The target is a bacterial four helix bundle protein.

Target sequence: MGEQIKSAKDLRVYKRAYDLSMEIFTISKTWPAEEKFSLTDQIRRSSRSVCANLREAWAKRRYEAHFVSKLTDADGETAETDTWLDYALDCGYIVADEHARLTEENRAVGSMLGSMLNNPQPFVIKKQ

Starting nanobody (VHH), numbered sequentially along the chain: EVQLVESGGGLVQAGGSLRLSCVASGIIIENNIMAWYRQPPGNERDWVATILRWTTSYADSVKGRFTVSRDNAKNTLYLQMNSLEPEDTATYYCWDENTRIWGQGTLVTVSS

Predicted starting complex, target first:
Amino acid sequence: MGEQIKSAKDLRVYKRAYDLSMEIFTISKTWPAEEKFSLTDQIRRSSRSVCANLREAWAKRRYEAHFVSKLTDADGETAETDTWLDYALDCGYIVADEHARLTEENRAVGSMLGSMLNNPQPFVIKKQ
Amino acid sequence: EVQLVESGGGLVQAGGSLRLSCVASGIIIENNIMAWYRQPPGNERDWVATILRWTTSYADSVKGRFTVSRDNAKNTLYLQMNSLEPEDTATYYCWDENTRIWGQGTLVTVSS
Repeated sequence: MGEQIKSAKDLRVYKRAYDLSMEIFTISKTWPAEEKFSLTDQIRRSSRSVCANLREAWAKRRYEAHFVSKLTDADGETAETDTWLDYALDCGYIVADEHARLTEENRAVGSMLGSMLNNPQPFVIKKQ
Repeated sequence: EVQLVESGGGLVQAGGSLRLSCVASGIIIENNIMAWYRQPPGNERDWVATILRWTTSYADSVKGRFTVSRDNAKNTLYLQMNSLEPEDTATYYCWDENTRIWGQGTLVTVSS
């Protein structure tokens, strides 16, 4: 049983995912202009979508199935972000140390989502 | 003019502690992604720690021994270094990822 959580923003996973998305935004500012509407756009979208899906999941907590469905969407976005980080490394836009830091953080977010998916009941609003 | 100025370096015995400071002027660092790097003598600059809005992260070699923090009222970034080892000897640099500005560095020497 966790602390009293009043908003999705109070979730540790939300805070970590938000900070990760901001780090990705910041480092990608220097990526080549030709990626603006491709890799840069895609990685910013996927990393930001984790928090967006967490907010939707929170709004849908009345029904476990809806809550879980949005959490799996968030988990999918972390997997997508992982792919884009690999491309950023292989294209030479980030160095090995940056890739290691960012993927470790992204996988931590995914692990926390996985834990919530394995035990969603504490988050679901009980009927009656 | 934007400046980051590190201080607090010096000579310390192994096992000792130091706290480094990085004072920012010309920018507000409150919500910026800030980091510490270090450059051992004759080596490349290595990442040490990063602080974001809610999270901190550390290189494996310093986890559990170093703590990054900031004081927004003083516009200052800190690195608390405990259990120092000779391998921690380096010039330590403050980095603001958002503006891509380096400080001038402060030398830390850890003797055995």

All structures and effects here are computed, not measured, and come from comparing the predicted interfaces of different designs.

## Round 1: positions 53 and 54

Two changes go into the binder's CDR2: R to Y at position 53 and W to Q at position 54. R53 only grazes the target's Y18 and D19, while W54 lies against K15, Y18 and D19 and makes a backbone hydrogen bond to D19.

Predicted affinity is far lower, and the starting design remains the current lead. The variant has no reliable placement on the target, but losing tryptophan's broad surface is a plausible cause.

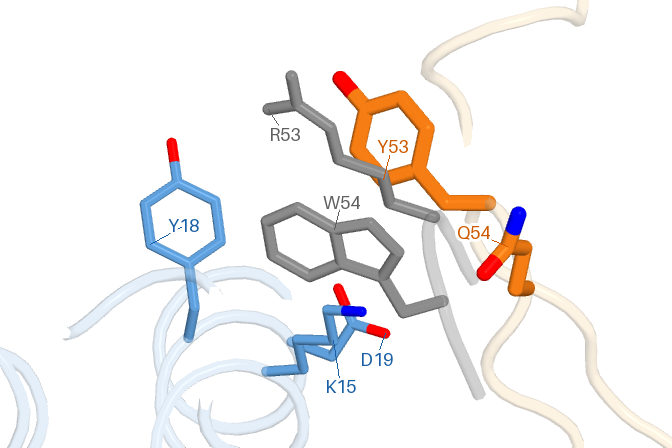
W54Q and R53Y laid onto the earlier pose near the target's K15, Y18 and D19, with old side chains gray, new ones orange and target residues blue. The close-ups each come from a single predicted structure, whose polar contacts are dashed; some don't hold up in repeat predictions, and the text doesn't count them.

## Round 2: positions 53 and 100

The binder takes R to A at position 53 and R to G at position 100. R100, in CDR3, rests against the target's T30.

The pair is expected to hurt badly and is dropped. No dependable complex emerges, perhaps because removing both long side chains leaves the loops poorly supported.

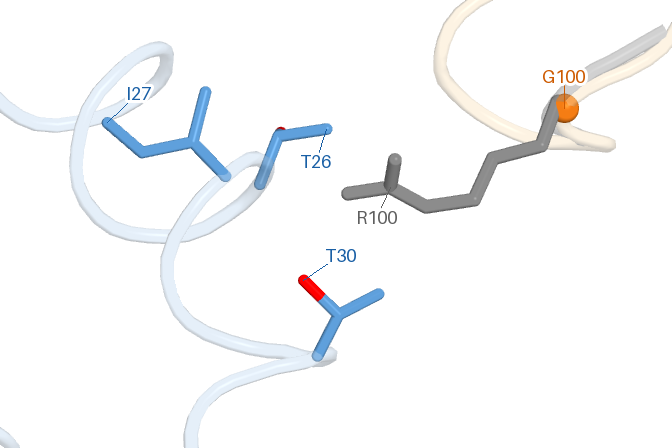
R100G laid onto the earlier pose, beside the target's T26, I27 and T30.

## Round 3: positions 52 and 54

This round changes L to W at position 52 and W to A at position 54. L52 touches the target's D19, next to the patch that W54 covers.

Computed binding goes down sharply, so neither change is kept. The binding geometry is uncertain. Tryptophan may crowd position 52, and alanine is probably too small to cover the target's K15 and Y18.

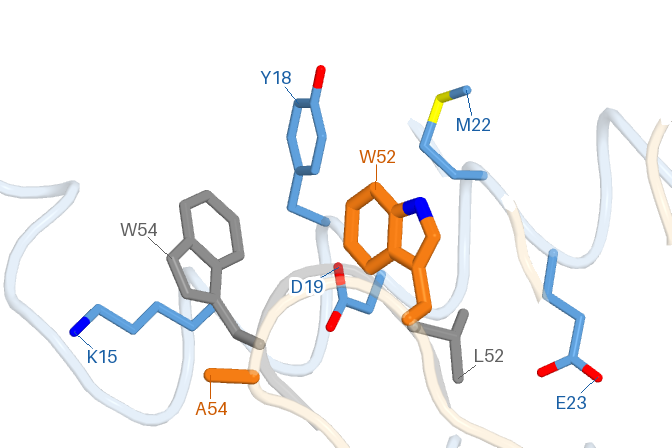
L52W and W54A laid onto the earlier pose, near the target's K15, Y18, D19 and E23.

## Round 4: positions 33 and 53

In CDR1, I goes to L at position 33, alongside R to A at position 53. I33 sits against the target's E23, and R53 brushes Y18 and D19.

The starting design stays ahead, as predicted affinity is much lower and the variant finds no settled position. A53 has now appeared in two poor variants, but never alone, so its share is unknown.

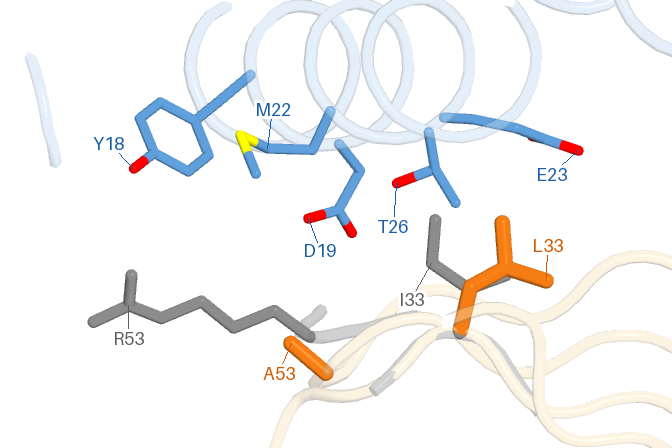
I33L and R53A laid onto the earlier pose, near the target's Y18, D19 and E23.

## Round 5: positions 54 and 97

The changes are W to Y at position 54 and, in CDR3, E to M at position 97. W54 covers the target's K15, Y18 and D19, and E97 leans on T26.

Computed binding goes up, and this design becomes the current lead. Y54 preserves tryptophan's contacts, including the backbone hydrogen bond, while M97 reaches the target's E23 as well as T26. The binder's R53 settles against Y18, and its T55 loses contact with the target's R16. Removing a negative charge near E23 may help, though the two changes cannot be credited separately.

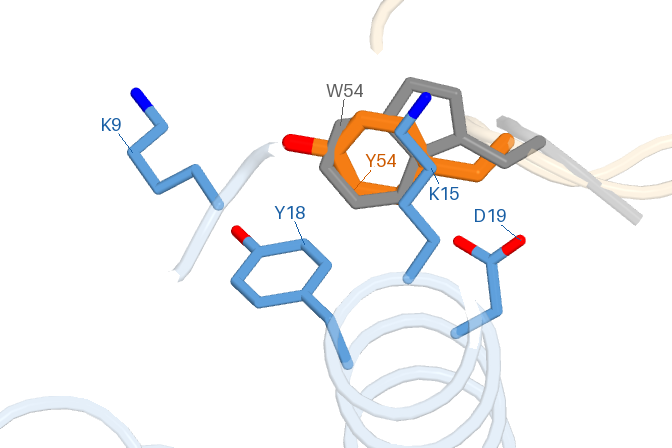
W54Y beside the target's K15, Y18 and D19.

## Round 6: positions 33 and 98

Next come I to V at position 33 and N to S at position 98. I33 meets the target's E23, and N98 in CDR3 just skims T26.

Predicted affinity is far lower, leaving the current lead in place. Both side chains shrink, which could loosen the fit, but the modelled complex is too uncertain to confirm this.

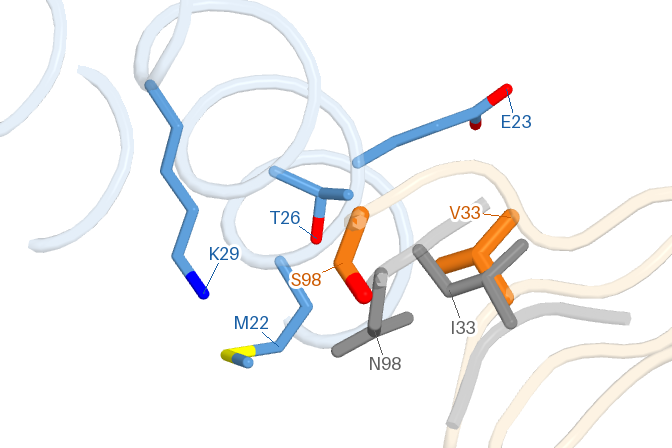
I33V and N98S near the target's M22, E23 and T26.

## Round 7: positions 52 and 55

CDR2 receives L to F at position 52 and T to D at position 55. L52 touches the target's D19, and T55 hydrogen bonds to it through both backbone and side chain.

These changes are expected to hurt greatly and are discarded. No trustworthy arrangement is found. Aspartate would put a negative charge beside D19 and remove a hydrogen bond donor, while the phenyl ring may be too bulky.

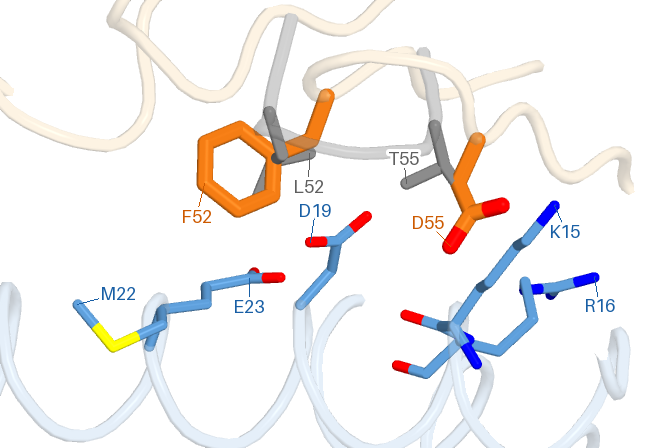
L52F and T55D near the target's R16, D19 and E23.

## Round 8: positions 54 and 97

Y goes to H at position 54, and M goes back to E at position 97. Y54 lies along the target's K15, Y18 and D19, while M97 spans E23 and T26.

Computed binding goes down steeply, and the current lead stands. This variant differs from the starting design only by H54, yet it has no clear placement. Histidine therefore looks like a poor substitute for tryptophan, perhaps because its ring is smaller and more polar.

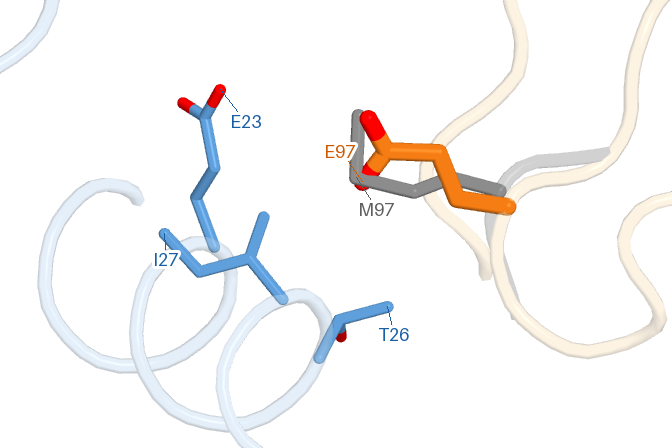
M97E laid onto the earlier pose, beside the target's E23, T26 and I27.

## Round 9: positions 54 and 55

This round pairs Y to N at position 54 with T to R at position 55. Both original residues hydrogen bond to the target's D19, and Y54 also covers K15 and Y18.

With predicted affinity much lower and no reliable docking, the pair is set aside. Arginine might seem to suit D19, but it would also sit near the target's positive K15 and R16. Asparagine, meanwhile, offers little nonpolar surface.

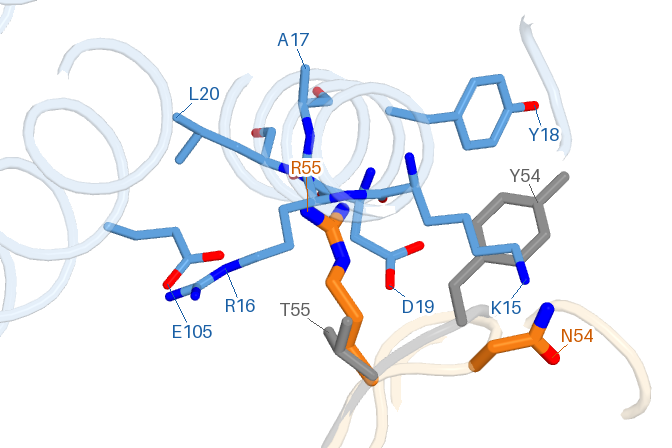
T55R and Y54N laid onto the earlier pose, near the target's K15, R16, Y18 and D19.

## Round 10: positions 52 and 55

L to F at position 52 now comes with T to V at position 55. Both L52 and T55 engage the target's D19.

A large drop in computed binding leaves the current lead unchanged, and the variant's placement is unresolved. Valine has threonine's shape but no hydroxyl to offer D19. However, F52 is shared with round 7 and could account for both results.

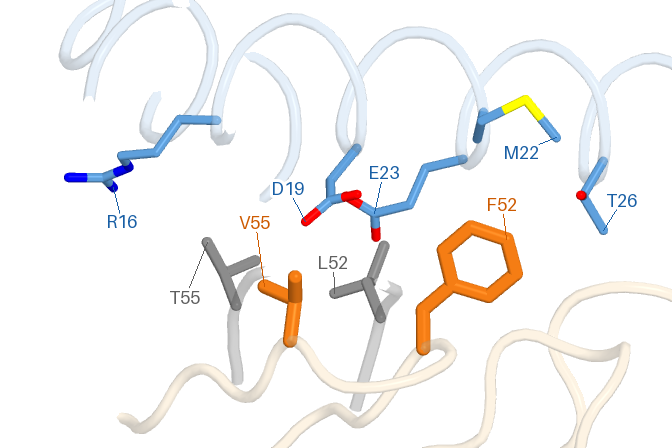
L52F and T55V near the target's R16, D19 and E23.

## Round 11: positions 55 and 100

The binder takes T to S at position 55 and R to N at position 100. T55 hydrogen bonds to the target's D19, and R100 contacts T30.

The combination is expected to hurt severely and is not kept. There is no credible complex to inspect. Serine retains a hydroxyl, so either threonine's methyl group matters too, or arginine's reach is missed, or both.

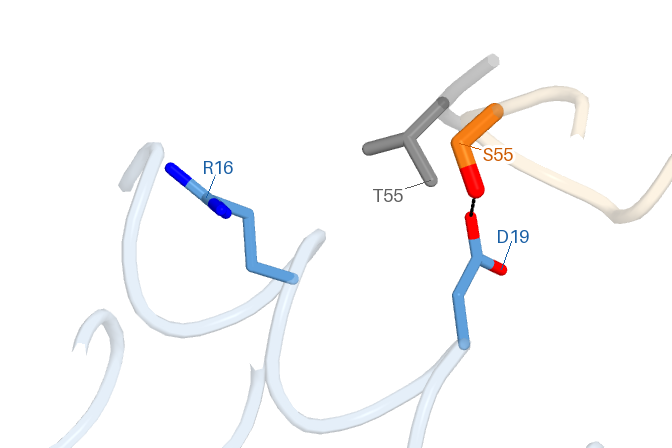
T55S beside the target's R16 and D19.

## Round 12: positions 33 and 53

Here the changes are I to F at position 33 and R to N at position 53. I33 touches the target's E23. In the current lead, R53 rests on Y18 and makes a backbone hydrogen bond to D19.

Predicted affinity is far lower, so both original residues stay. The binder's orientation becomes uncertain. Phenylalanine may overfill the space by E23, and asparagine may be too short to lie along Y18.

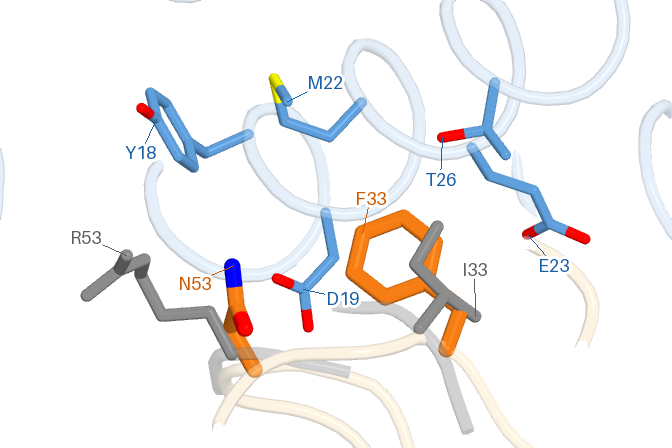
I33F and R53N near the target's Y18, D19 and E23.

## Round 13: positions 52 and 97

L goes to R at position 52, and M goes to L at position 97. L52 contacts the target's D19, while M97 lies against E23 and T26.

Predicted affinity is higher, and the variant takes over as the current lead. R52 keeps the D19 contact and adds a salt bridge to E23. L97 gives up E23 and sits against T26 and I27, and the binder's T55 regains the target's R16. The pair plausibly divides the surface well, with a positive charge facing the acidic residues and a hydrophobic side chain facing I27.

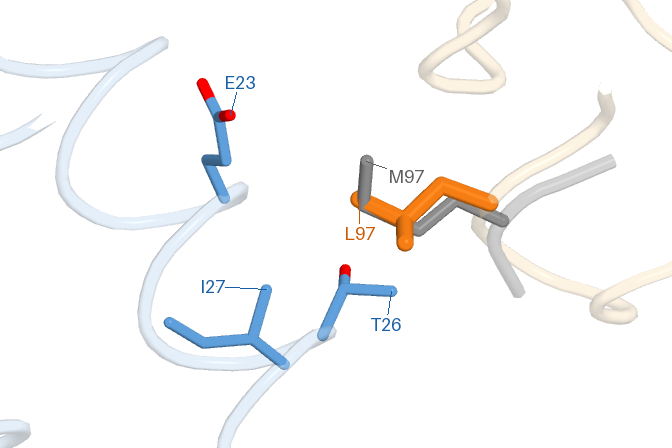
M97L beside the target's E23, T26 and I27.

## Round 14: positions 33 and 54

This round brings I to L at position 33 and Y to L at position 54. I33 adjoins the target's E23, and Y54 covers K15, Y18 and D19.

Computed binding goes down a long way, and the current lead holds. No firm placement is predicted. Branched leucine may fit poorly where tyrosine lay, but L33 also appeared in round 4 and is equally suspect.

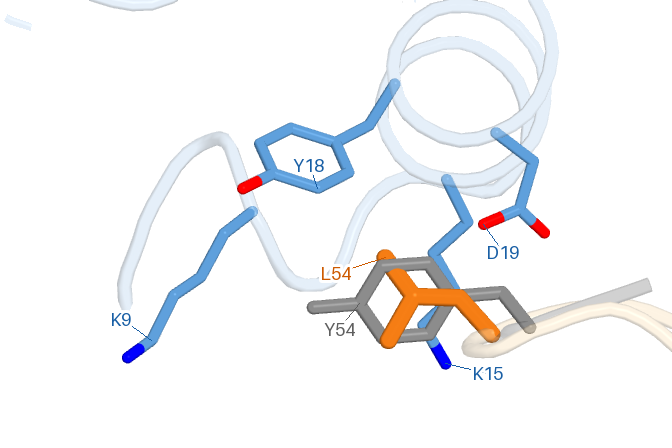
Y54L beside the target's K15, Y18 and D19.

## Round 15: positions 54 and 99

The changes are Y to M at position 54 and T to N at position 99. Y54 sits on the target's K15, Y18 and D19, whereas T99 in CDR3 has no lasting contact with the target.

Together they are expected to help, and both pass into the current lead. M54 keeps tyrosine's contacts and backbone hydrogen bond, so a ring appears unnecessary. N99 makes no consistent contact. The binder's R52 gains a salt bridge to the target's E105, and T55 closes up against K15 and D19, although R53 loses its backbone hydrogen bond to D19. Flexible methionine may let CDR2 settle more closely, but an indirect effect of N99 remains possible.

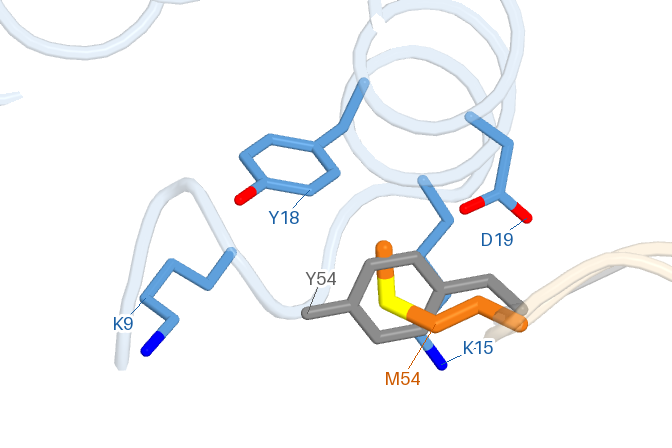
Y54M beside the target's K15, Y18 and D19.

## Round 16: positions 33 and 98

I goes to P at position 33, and N goes to L at position 98. I33 touches the target's E23, and N98 now rests against T26.

Predicted affinity is much lower, and the pair is dropped. P33 still meets E23, L98 reaches E23, T26 and I27, and R53 gains the target's Y18 and M22, but the whole binder shifts. Its framework residues Y37 and W47 lose their hold on the target's R101, which ends up near the binder's like-charged R52. T55 also fits less closely against D19. These losses probably outweigh the local gains.

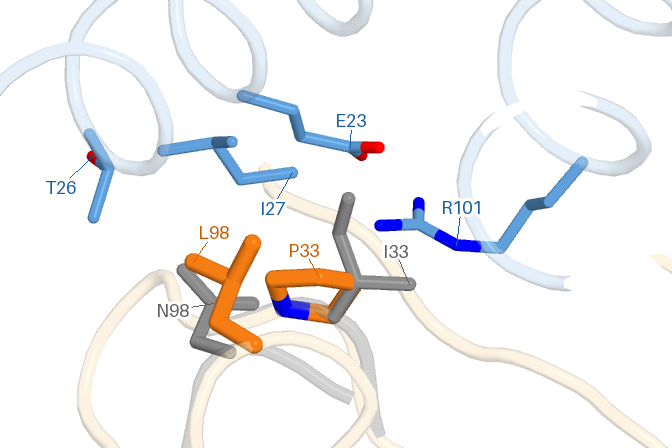
N98L and I33P with the old binder laid onto the new pose, near the target's E23, T26, I27 and R101.

## Round 17: positions 52 and 97

R goes back to L at position 52, with L to K at position 97. R52 touches the target's D19 and forms salt bridges with E23 and E105, while L97 lies on T26 and I27.

Computed binding goes down heavily, so the current lead is retained. The variant cannot be placed reliably. Leucine cannot form R52's salt bridges, but earlier leads tolerated it, which suggests that lysine beside the hydrophobic I27 adds to the damage.

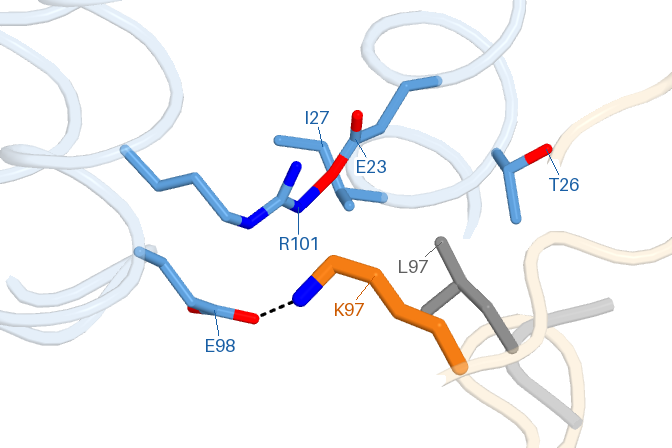
L97K near the target's E23, T26, I27 and R101.

## What this target wants

The best design is the lead from round 15, carrying R52, M54, L97 and N99. Its interface is modelled with confidence, and its predicted affinity is far higher than that of the starting design.

Final sequence: EVQLVESGGGLVQAGGSLRLSCVASGIIIENNIMAWYRQPPGNERDWVATIRRMTTSYADSVKGRFTVSRDNAKNTLYLQMNSLEPEDTATYYCWDLNNRIWGQGTLVTVSS

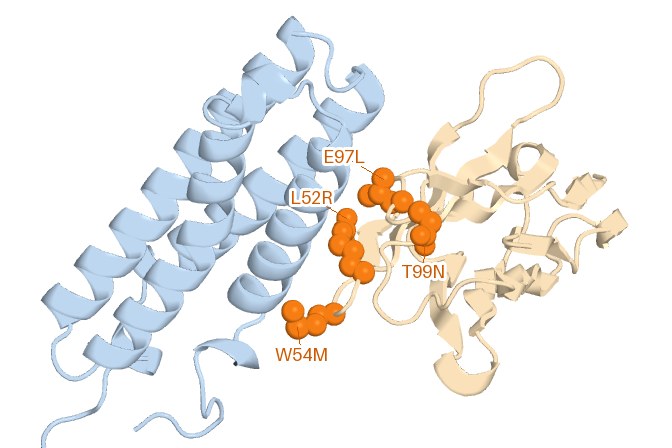
The whole final complex, with the target pale blue, the binder pale orange and side chains that differ from the start as orange spheres.

The predictions favor a CDR2 built around the target's D19. At binder position 52, they favor arginine, which reaches the target's acidic E23 and E105. Position 54 suits methionine, tyrosine or tryptophan, each able to stretch across the target's K15 and Y18. Position 55 is best left as threonine, which hydrogen bonds to D19.

In CDR3, the predictions favor a hydrophobic residue at position 97, such as leucine against the target's T26 and I27. The binder's N98 touches T26, and R100 hydrogen bonds to the backbone of T26 and rests on T30. The framework contributes too, with Y37 and W47 holding the target's R101, and S57 in CDR2 adds a hydrogen bond to E105.

The predictions argue against aromatic rings at binder position 52, small or polar residues and perhaps leucine at 54, and charges at 97. Every variant that replaced I33, R53, T55, N98 or R100 fared far worse. Because changes came in pairs, these are cautions more than verdicts on single residues. Above all, the predictions favor added contacts that preserve the binder's hold on the target's D19 and R101.